Q: The target is a bacterial VOC family protein. What are the sequences?

A: Target: MTFKKLDHIAIVVANTDEALKLYRDVLGLPVRFSQVLEDQNVRLTHLDMGNADLQLVEPLVDDHPLQKALAERGEHLHHFCFYVDSVEEMIATTLPSMGVPSRDAQPRSGPNGRQTAFIDPANTHNVLIEITSDTES

Starting minibinder: QRSAFERFVERNMSPEDREAAREIFLEVLDDEDLDRVVEAYRSSETAERYAAAGRKMTLGDAAYDLSAYMTARQRRRLDRALRRYRRRQ

A model of the two together, with the target as the first chain:
Amino acid sequence: MTFKKLDHIAIVVANTDEALKLYRDVLGLPVRFSQVLEDQNVRLTHLDMGNADLQLVEPLVDDHPLQKALAERGEHLHHFCFYVDSVEEMIATTLPSMGVPSRDAQPRSGPNGRQTAFIDPANTHNVLIEITSDTES
Amino acid sequence: QRSAFERFVERNMSPEDREAAREIFLEVLDDEDLDRVVEAYRSSETAERYAAAGRKMTLGDAAYDLSAYMTARQRRRLDRALRRYRRRQ
Repeated sequence: MTFKKLDHIAIVVANTDEALKLYRDVLGLPVRFSQVLEDQNVRLTHLDMGNADLQLVEPLVDDHPLQKALAERGEHLHHFCFYVDSVEEMIATTLPSMGVPSRDAQPRSGPNGRQTAFIDPANTHNVLIEITSDTES
Repeated sequence: QRSAFERFVERNMSPEDREAAREIFLEVLDDEDLDRVVEAYRSSETAERYAAAGRKMTLGDAAYDLSAYMTARQRRRLDRALRRYRRRQ
């Protein structure tokens, strides 16, 4: 199965501590992990929803592209992400053959050593869809 | 008798995460620093919210909440220890 499962739904947040007051303290979703991706200037915090994660994405610098989105739209749903066997193969072969090529020419680094890529939203009705895989050879 | 950290693990953490918490936090912090971190957490608004909700902390919750009282070097050591642990899972 190409798209094995939903990995996470991502929300852009202004501040992770404040967001946790709602998602963790009121809604009861425990933190699975929280990591800073320094190259991308974001903090990613995954909350366990049982069968998928809720991902909080916090921009960490004032000139981050997400800051403008936050100022204009507030906190909002950003993308959802499928778990796949190989992001590399999806970019190189599978997604082009399906008519929904990747926006990324090569995998990007995700949390916990994962690979990620985004499908080009021009072909997915402007819905931002991510794919992710572990880095097993 | 029992350290502040061991009392924290028994009282505040989900049973299934207690062994992992001992392994990870005792690797990263010596006993004095760990007790100081736990005592600082105990006085926090976050600890009060957990108590009010009757909620137990997972390993991920504890790592996030306790790290607020750690130095930058301790947080880096914690991140490394957590990555090793997650790879084994």

Every structure and outcome here is a computed prediction, with no binding measurements behind it.

Q: What happens when the binder's Gly60, in helix 5, goes to Ala?

A: Predicted affinity is much lower. Gly60 only grazes the target's Val31 and Arg32, and with Ala the binder has no reliable placement. The helix probably lies too close to this target strand to admit even a methyl group.

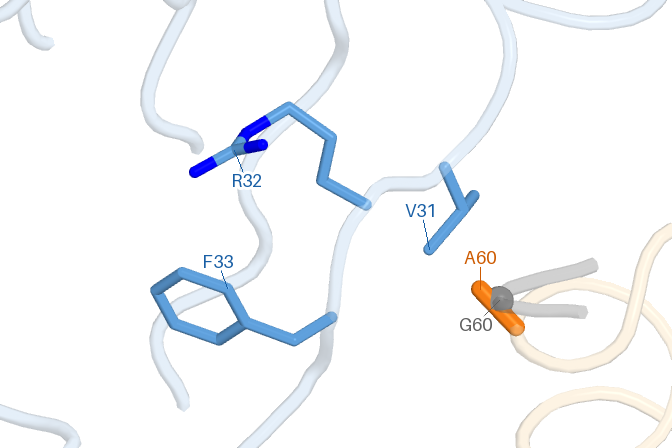
Gly60 to Ala near the target's Val31, Arg32 and Phe33, with the old residue gray, the new one orange and target residues blue. Each close-up shows one of several predicted models, with close polar atoms joined by dashes; the discussion ignores those that don't recur across predictions.

Q: And Ser14 to Arg, in a binder loop?

A: Predicted affinity is essentially unchanged. Neither residue makes a lasting contact with the target, so the added charge has no evident partner there. The starting sequence remains the working design.

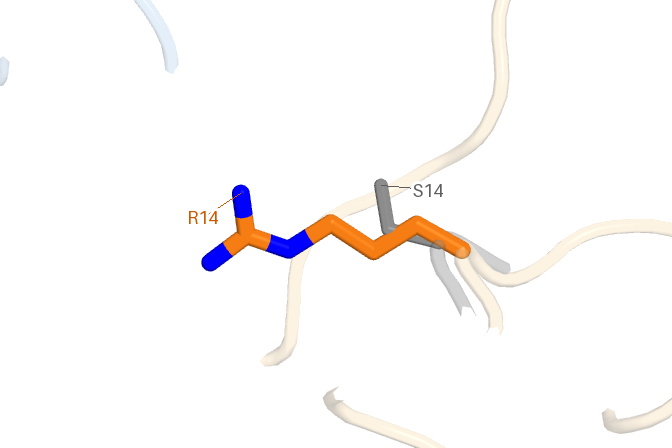
Ser14 to Arg, with no target residue near enough to draw.

Q: What about Arg55 to Gln, in the loop between binder helices 4 and 5?

A: The modelled interaction gets weaker. Arg55 rests against the target's Arg24 despite their shared charge, whereas Gln holds no steady contact. The binder's Arg49 also leaves the target's Lys21. The lost packing seems to outweigh any relief from repulsion.

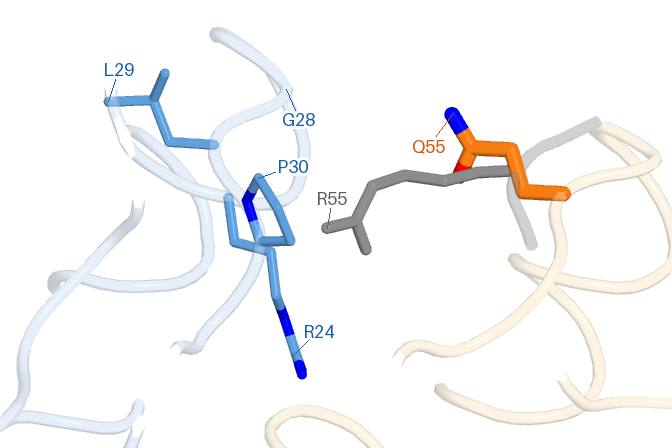
Arg55 to Gln beside the target's Arg24, Gly28, Leu29 and Pro30.

Q: How does the binder fare with Asp61 to Tyr, in helix 5?

A: Its predicted affinity falls sharply. Asp61 forms a salt bridge with the target's Arg24, packs against Pro30 and hydrogen bonds to the Val31 backbone. Tyr leaves the docking uncertain, probably because a large neutral ring cannot replace a compact carboxylate.

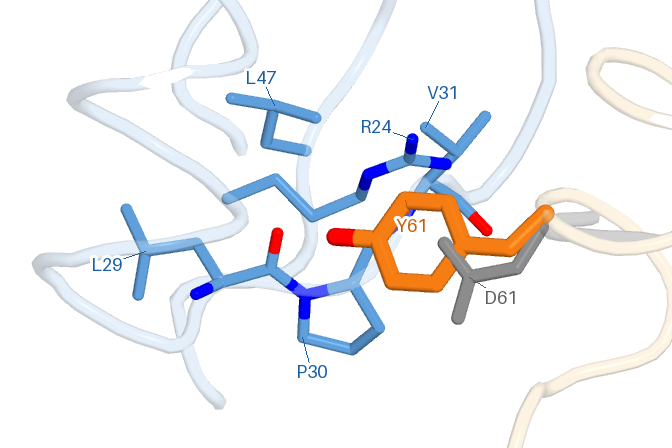
Asp61 to Tyr, overlaid on the earlier design's pose, with the target's Arg24, Leu29, Pro30, Val31 and Leu47.

Q: One turn along that helix, what does Asp65 to Asn do?

A: It makes the modelled interaction far weaker. Asp65 provides a second salt bridge to the target's Arg24, and with Asn no dependable pose emerges. Since Asn is nearly the same size and shape, the negative charge is probably what matters.

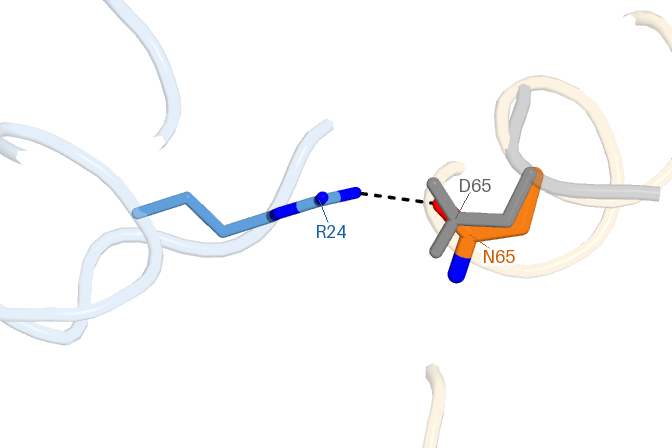
Asp65 to Asn beside the target's Arg24.

Q: Also in helix 5, what comes of Tyr64 to His?

A: Predicted affinity is much lower. Tyr64 lies against the target's Thr16, Leu20 and Ser34 and hydrogen bonds to Asp17. With His, the binder's position becomes unclear. The smaller, more polar ring may be unable to cover that patch and still reach the acid.

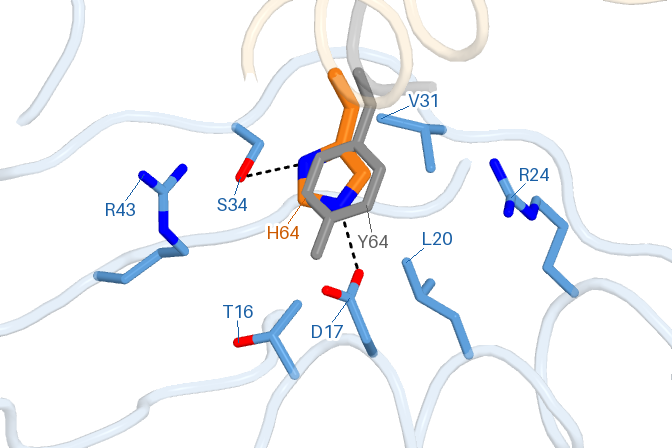
Tyr64 to His among the target's Thr16, Asp17, Leu20, Arg24, Val31, Ser34 and Arg43.

Q: And Tyr64 to Val?

A: The modelled interaction weakens, though less than with His. Val packs against the target's Val31 in place of all the tyrosine's contacts. The binder's Arg83 picks up the target's Gln35, but its Arg49 leaves Lys21 and its Tyr50 loses a hydrogen bond to Arg24. A small hydrophobic group seems only a partial substitute.

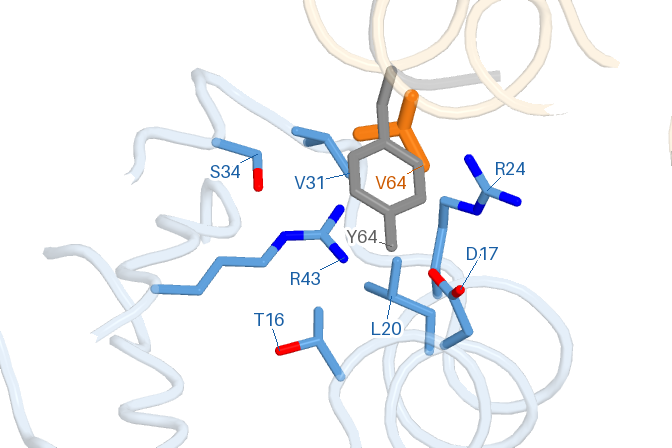
Tyr64 to Val among the target's Thr16, Asp17, Leu20, Arg24, Val31, Ser34 and Arg43.

Q: In binder helix 4, what does Tyr50 to Met do?

A: Predicted affinity is higher, and this becomes the working design. Tyr50 packs against the target's Arg24 and hydrogen bonds to it, while Met only brushes Arg24 and Asp25. The gain may be indirect: the binder's Arg55 now hydrogen bonds to the target's Asp25 backbone and rests on Gly28. Perhaps the slimmer, flexible Met lets that loop settle.

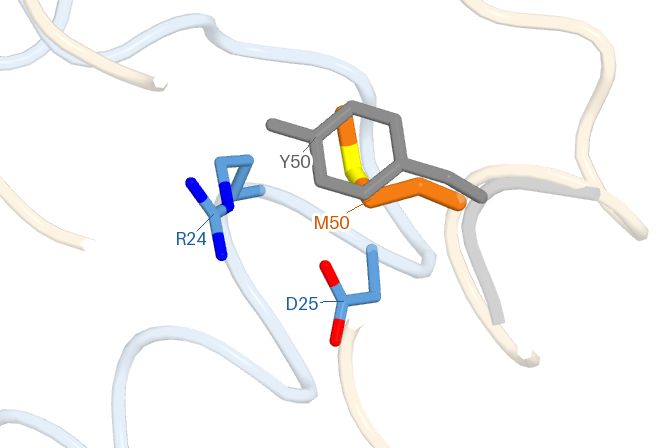
Tyr50 to Met near the target's Arg24 and Asp25.

Q: With Met50 in place, the next step is Gly60 to Trp. What follows?

A: A far weaker modelled interaction. The glycine's light touch on the target's Val31 and Arg32 gives way to a complex with no trustworthy arrangement. As with Ala, lack of room for a side chain is the likely cause.

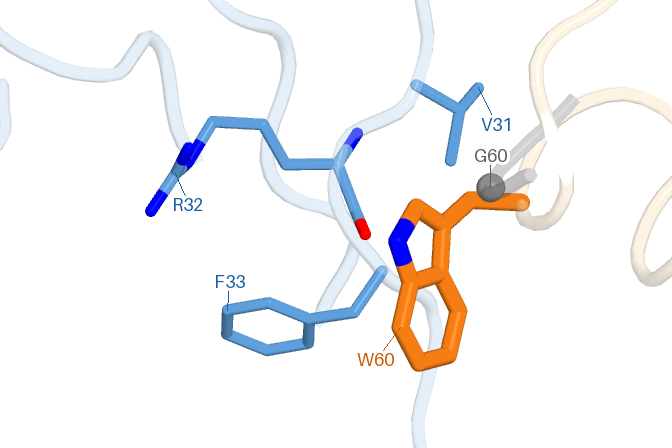
Gly60 to Trp beside the target's Val31, Arg32 and Phe33.

Q: What about Arg86 to Ser, in binder helix 6?

A: Predicted affinity stays about level, and the mutation is not kept. Arg86 packs against the target's Phe33 and hydrogen bonds to Asn112, which Ser merely skims. The binder's Arg55 also drops its bond to the target's Asp25 backbone and sits near Arg24. These contacts appear dispensable.

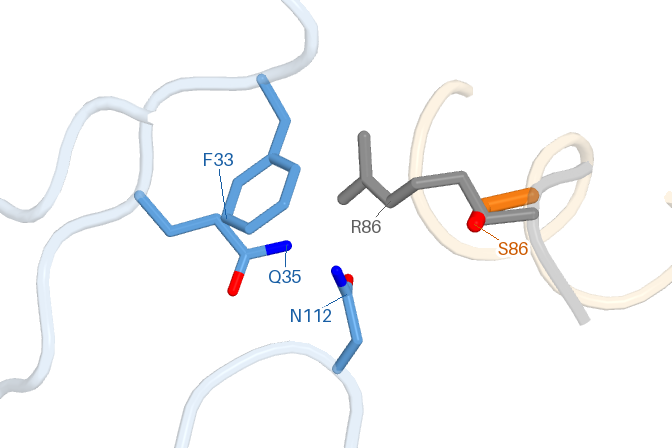
Arg86 to Ser near the target's Phe33, Gln35 and Asn112.

Q: Back at the binder's Asp61, what is the effect of going to Glu?

A: Predicted affinity drops steeply. Glu keeps the charge, yet no convincing pose replaces the aspartate's hold on the target's Arg24, Pro30 and Val31. One extra methylene probably puts the carboxylate out of position for pairing with both the arginine and the backbone.

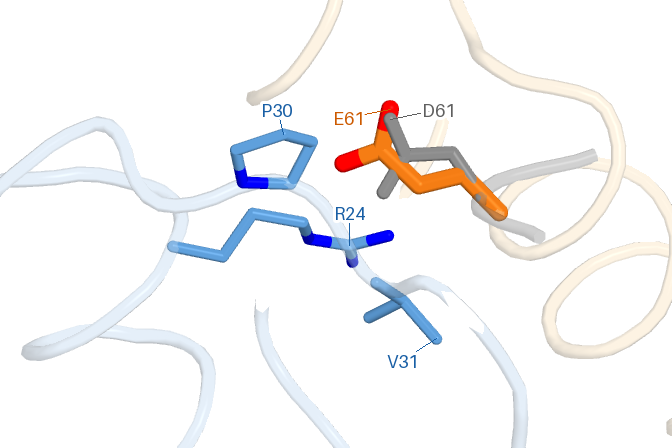
Asp61 to Glu beside the target's Arg24, Pro30 and Val31.

Q: And Arg49 to Trp, in helix 4?

A: The modelled interaction is weaker. Arg49 packs against the target's Lys21 and Asp25 and forms a salt bridge with the latter, while Trp finds no stable contact. The binder's Arg55 also moves its backbone bond from the target's Asp25 to Arg24. This charged patch seems to suit a flexible cation better than a rigid ring, even with Lys21 close by.

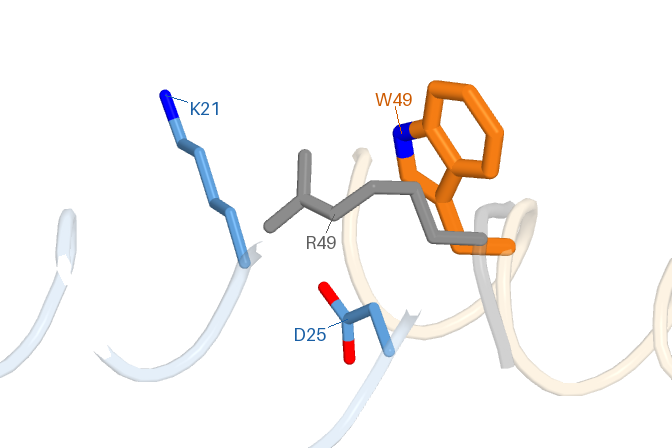
Arg49 to Trp near the target's Lys21 and Asp25.

Q: What does Asp61 to Ser do?

A: It leaves predicted affinity much lower. Ser stays beside the target's Arg24, Pro30 and Val31 but hardly meets them, losing both the salt bridge and the backbone bond. The binder's Arg55 gains a bond to the target's Val26 backbone, and its Arg49 stops packing on Asp25. Small size alone is apparently not enough.

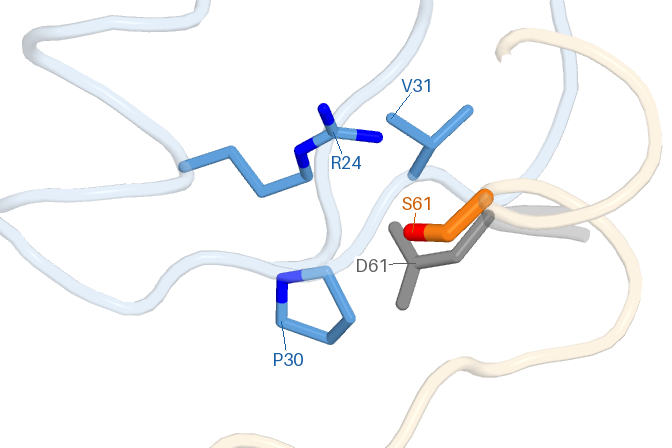
Asp61 to Ser beside the target's Arg24, Pro30 and Val31.

Q: Returning to the binder's loop, what about Arg55 to Leu?

A: The modelled interaction gets weaker. Arg55's hydrogen bond to the target's Asp25 backbone and its packing on Gly28 are replaced by Leu simply leaning on Asp25, and the binder's Arg49 loses its packing there. Leu has no side-chain donor and, like Gln, lacks arginine's reach and charge, which may explain the loss.

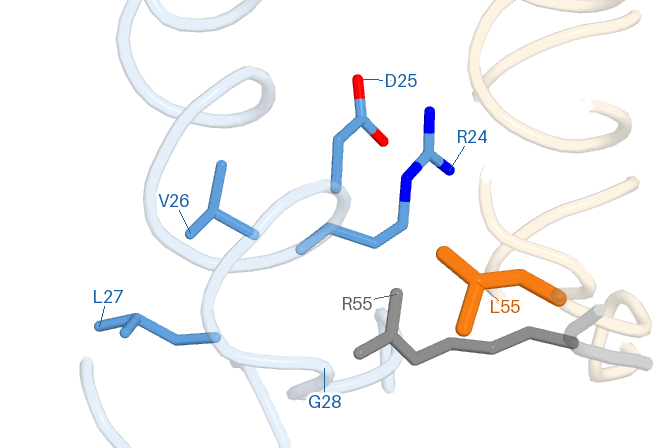
Arg55 to Leu near the target's Arg24, Asp25, Val26, Leu27 and Gly28.

Q: And Arg55 to Ile?

A: Here predicted affinity is far lower. Ile also trades the arginine's contacts for packing on the target's Asp25, but the whole binder shifts. Its Arg49 no longer packs on Asp25, and its Arg86 comes off the target's Phe33. Branching close to the backbone may strain the loop in a way Leu does not.

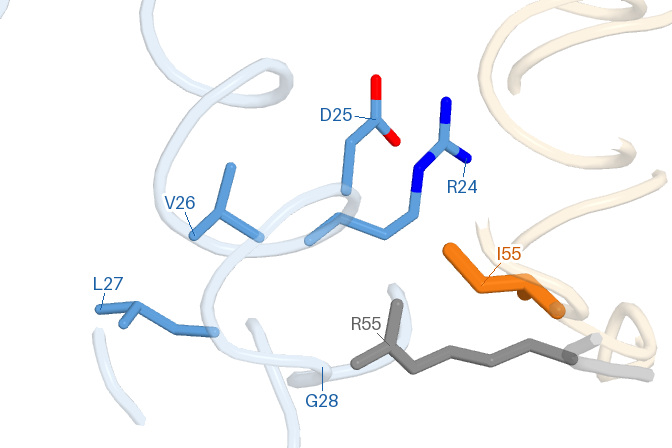
Arg55 to Ile near the target's Arg24, Asp25, Val26, Leu27 and Gly28.

Q: How does Tyr64 to Thr turn out?

A: The modelled interaction becomes much weaker. The tyrosine's contacts with the target's Thr16, Asp17, Leu20 and Ser34 give way to an unresolved pose. Thr has a hydroxyl, but probably on too short a side chain to reach Asp17. It fares worse than the similarly shaped Val, suggesting that hydrophobic surface counts here.

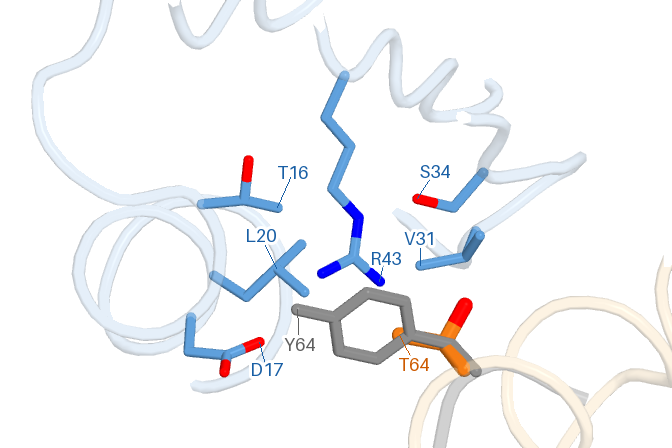
Tyr64 to Thr among the target's Thr16, Asp17, Leu20, Val31, Ser34 and Arg43.

Q: What comes of Ala53 to Thr, in binder helix 4?

A: The modelled interaction gets stronger, so Thr53 joins Met50 in the working design. Ala scarcely reaches the target's Asp25, whereas Thr packs against it, plausibly filling a small gap. The binder's Arg55 rearranges too: it moves its backbone bond from the target's Asp25 to Gly28, packs on Pro30 instead of Gly28 and lies near Arg24. Either change could contribute.

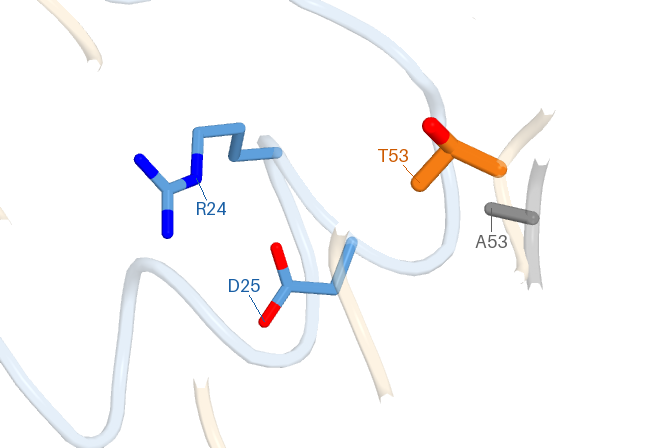
Ala53 to Thr near the target's Arg24 and Asp25.

Q: On that design, what does Asp61 to Ile do?

A: Predicted affinity is much lower. Ile can supply neither the salt bridge to the target's Arg24 nor the hydrogen bond to the Val31 backbone, and the binder has no well-defined placement. With Tyr, Glu and Ser, this suggests the site needs both aspartate's charge and its length.

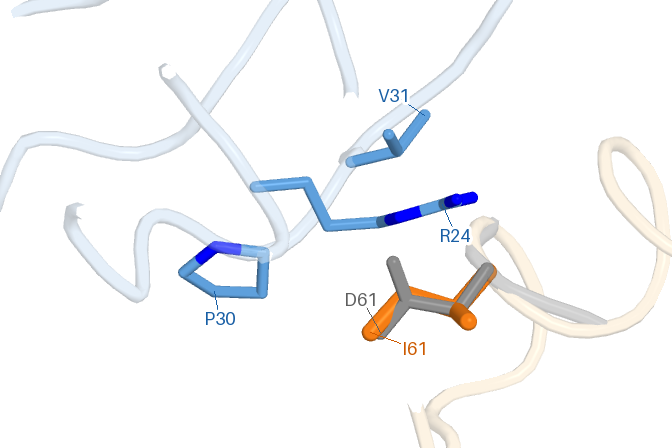
Asp61 to Ile beside the target's Arg24, Pro30 and Val31.

Q: What about Ser14 to Arg again, now alongside Met50 and Thr53?

A: This time predicted affinity is higher, and the mutation is kept. Neither Ser nor Arg holds a contact with the target, and the only change at the interface is that the binder's Arg55 loses its bond to the target's Gly28 backbone. The contacts do not explain the gain, and the same mutation was neutral earlier, so it deserves caution.

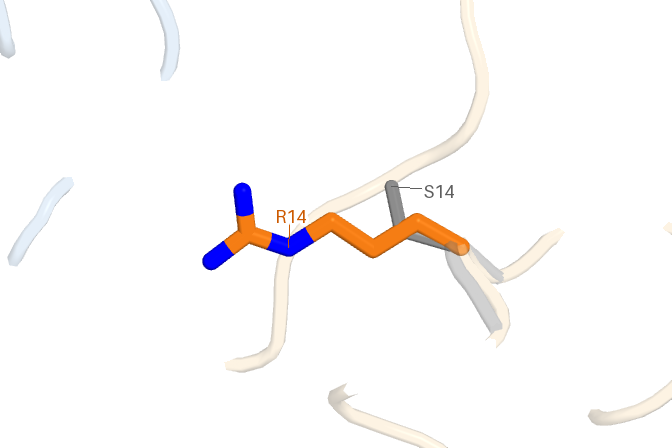
Ser14 to Arg in the later design, with no target residue within drawing range.

Q: Which design comes out best overall?

A: The one combining Tyr50 to Met, Ala53 to Thr and Ser14 to Arg. Its predicted affinity is far higher than at the start, and its interface is modelled with confidence.

Final sequence: QRSAFERFVERNMRPEDREAAREIFLEVLDDEDLDRVVEAYRSSETAERMAATGRKMTLGDAAYDLSAYMTARQRRRLDRALRRYRRRQ

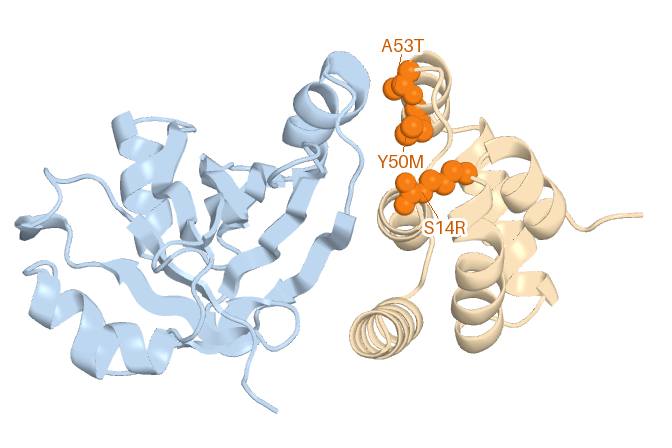
The final complex, with the target pale blue, the binder pale orange and the side chains that differ from the start as orange spheres.

Q: What does this target want from a binder?

A: Above all, the predictions favor keeping the contact face of binder helix 5. Asp61 and Asp65 both pair with the target's Arg24, and Asp61 also bonds to the Val31 backbone, as does Thr58 from the preceding loop. The binder's Tyr64 covers the target's Thr16, Leu20 and Ser34 while bonding to Asp17, and Gly60 appears to allow the close approach.

Around that core, they favor long, positive side chains at binder positions 49 and 55, Met over Tyr at 50 beside the target's Arg24, and Thr over Ala at 53 against its Asp25. The binder's Arg86 seems replaceable, and the benefit of its Arg14 is unexplained.

The binder changes to avoid, by these predictions, are adding a side chain at 60, neutralizing either aspartate, lengthening Asp61, shrinking Tyr64, or putting hydrophobic residues at 49 or 55.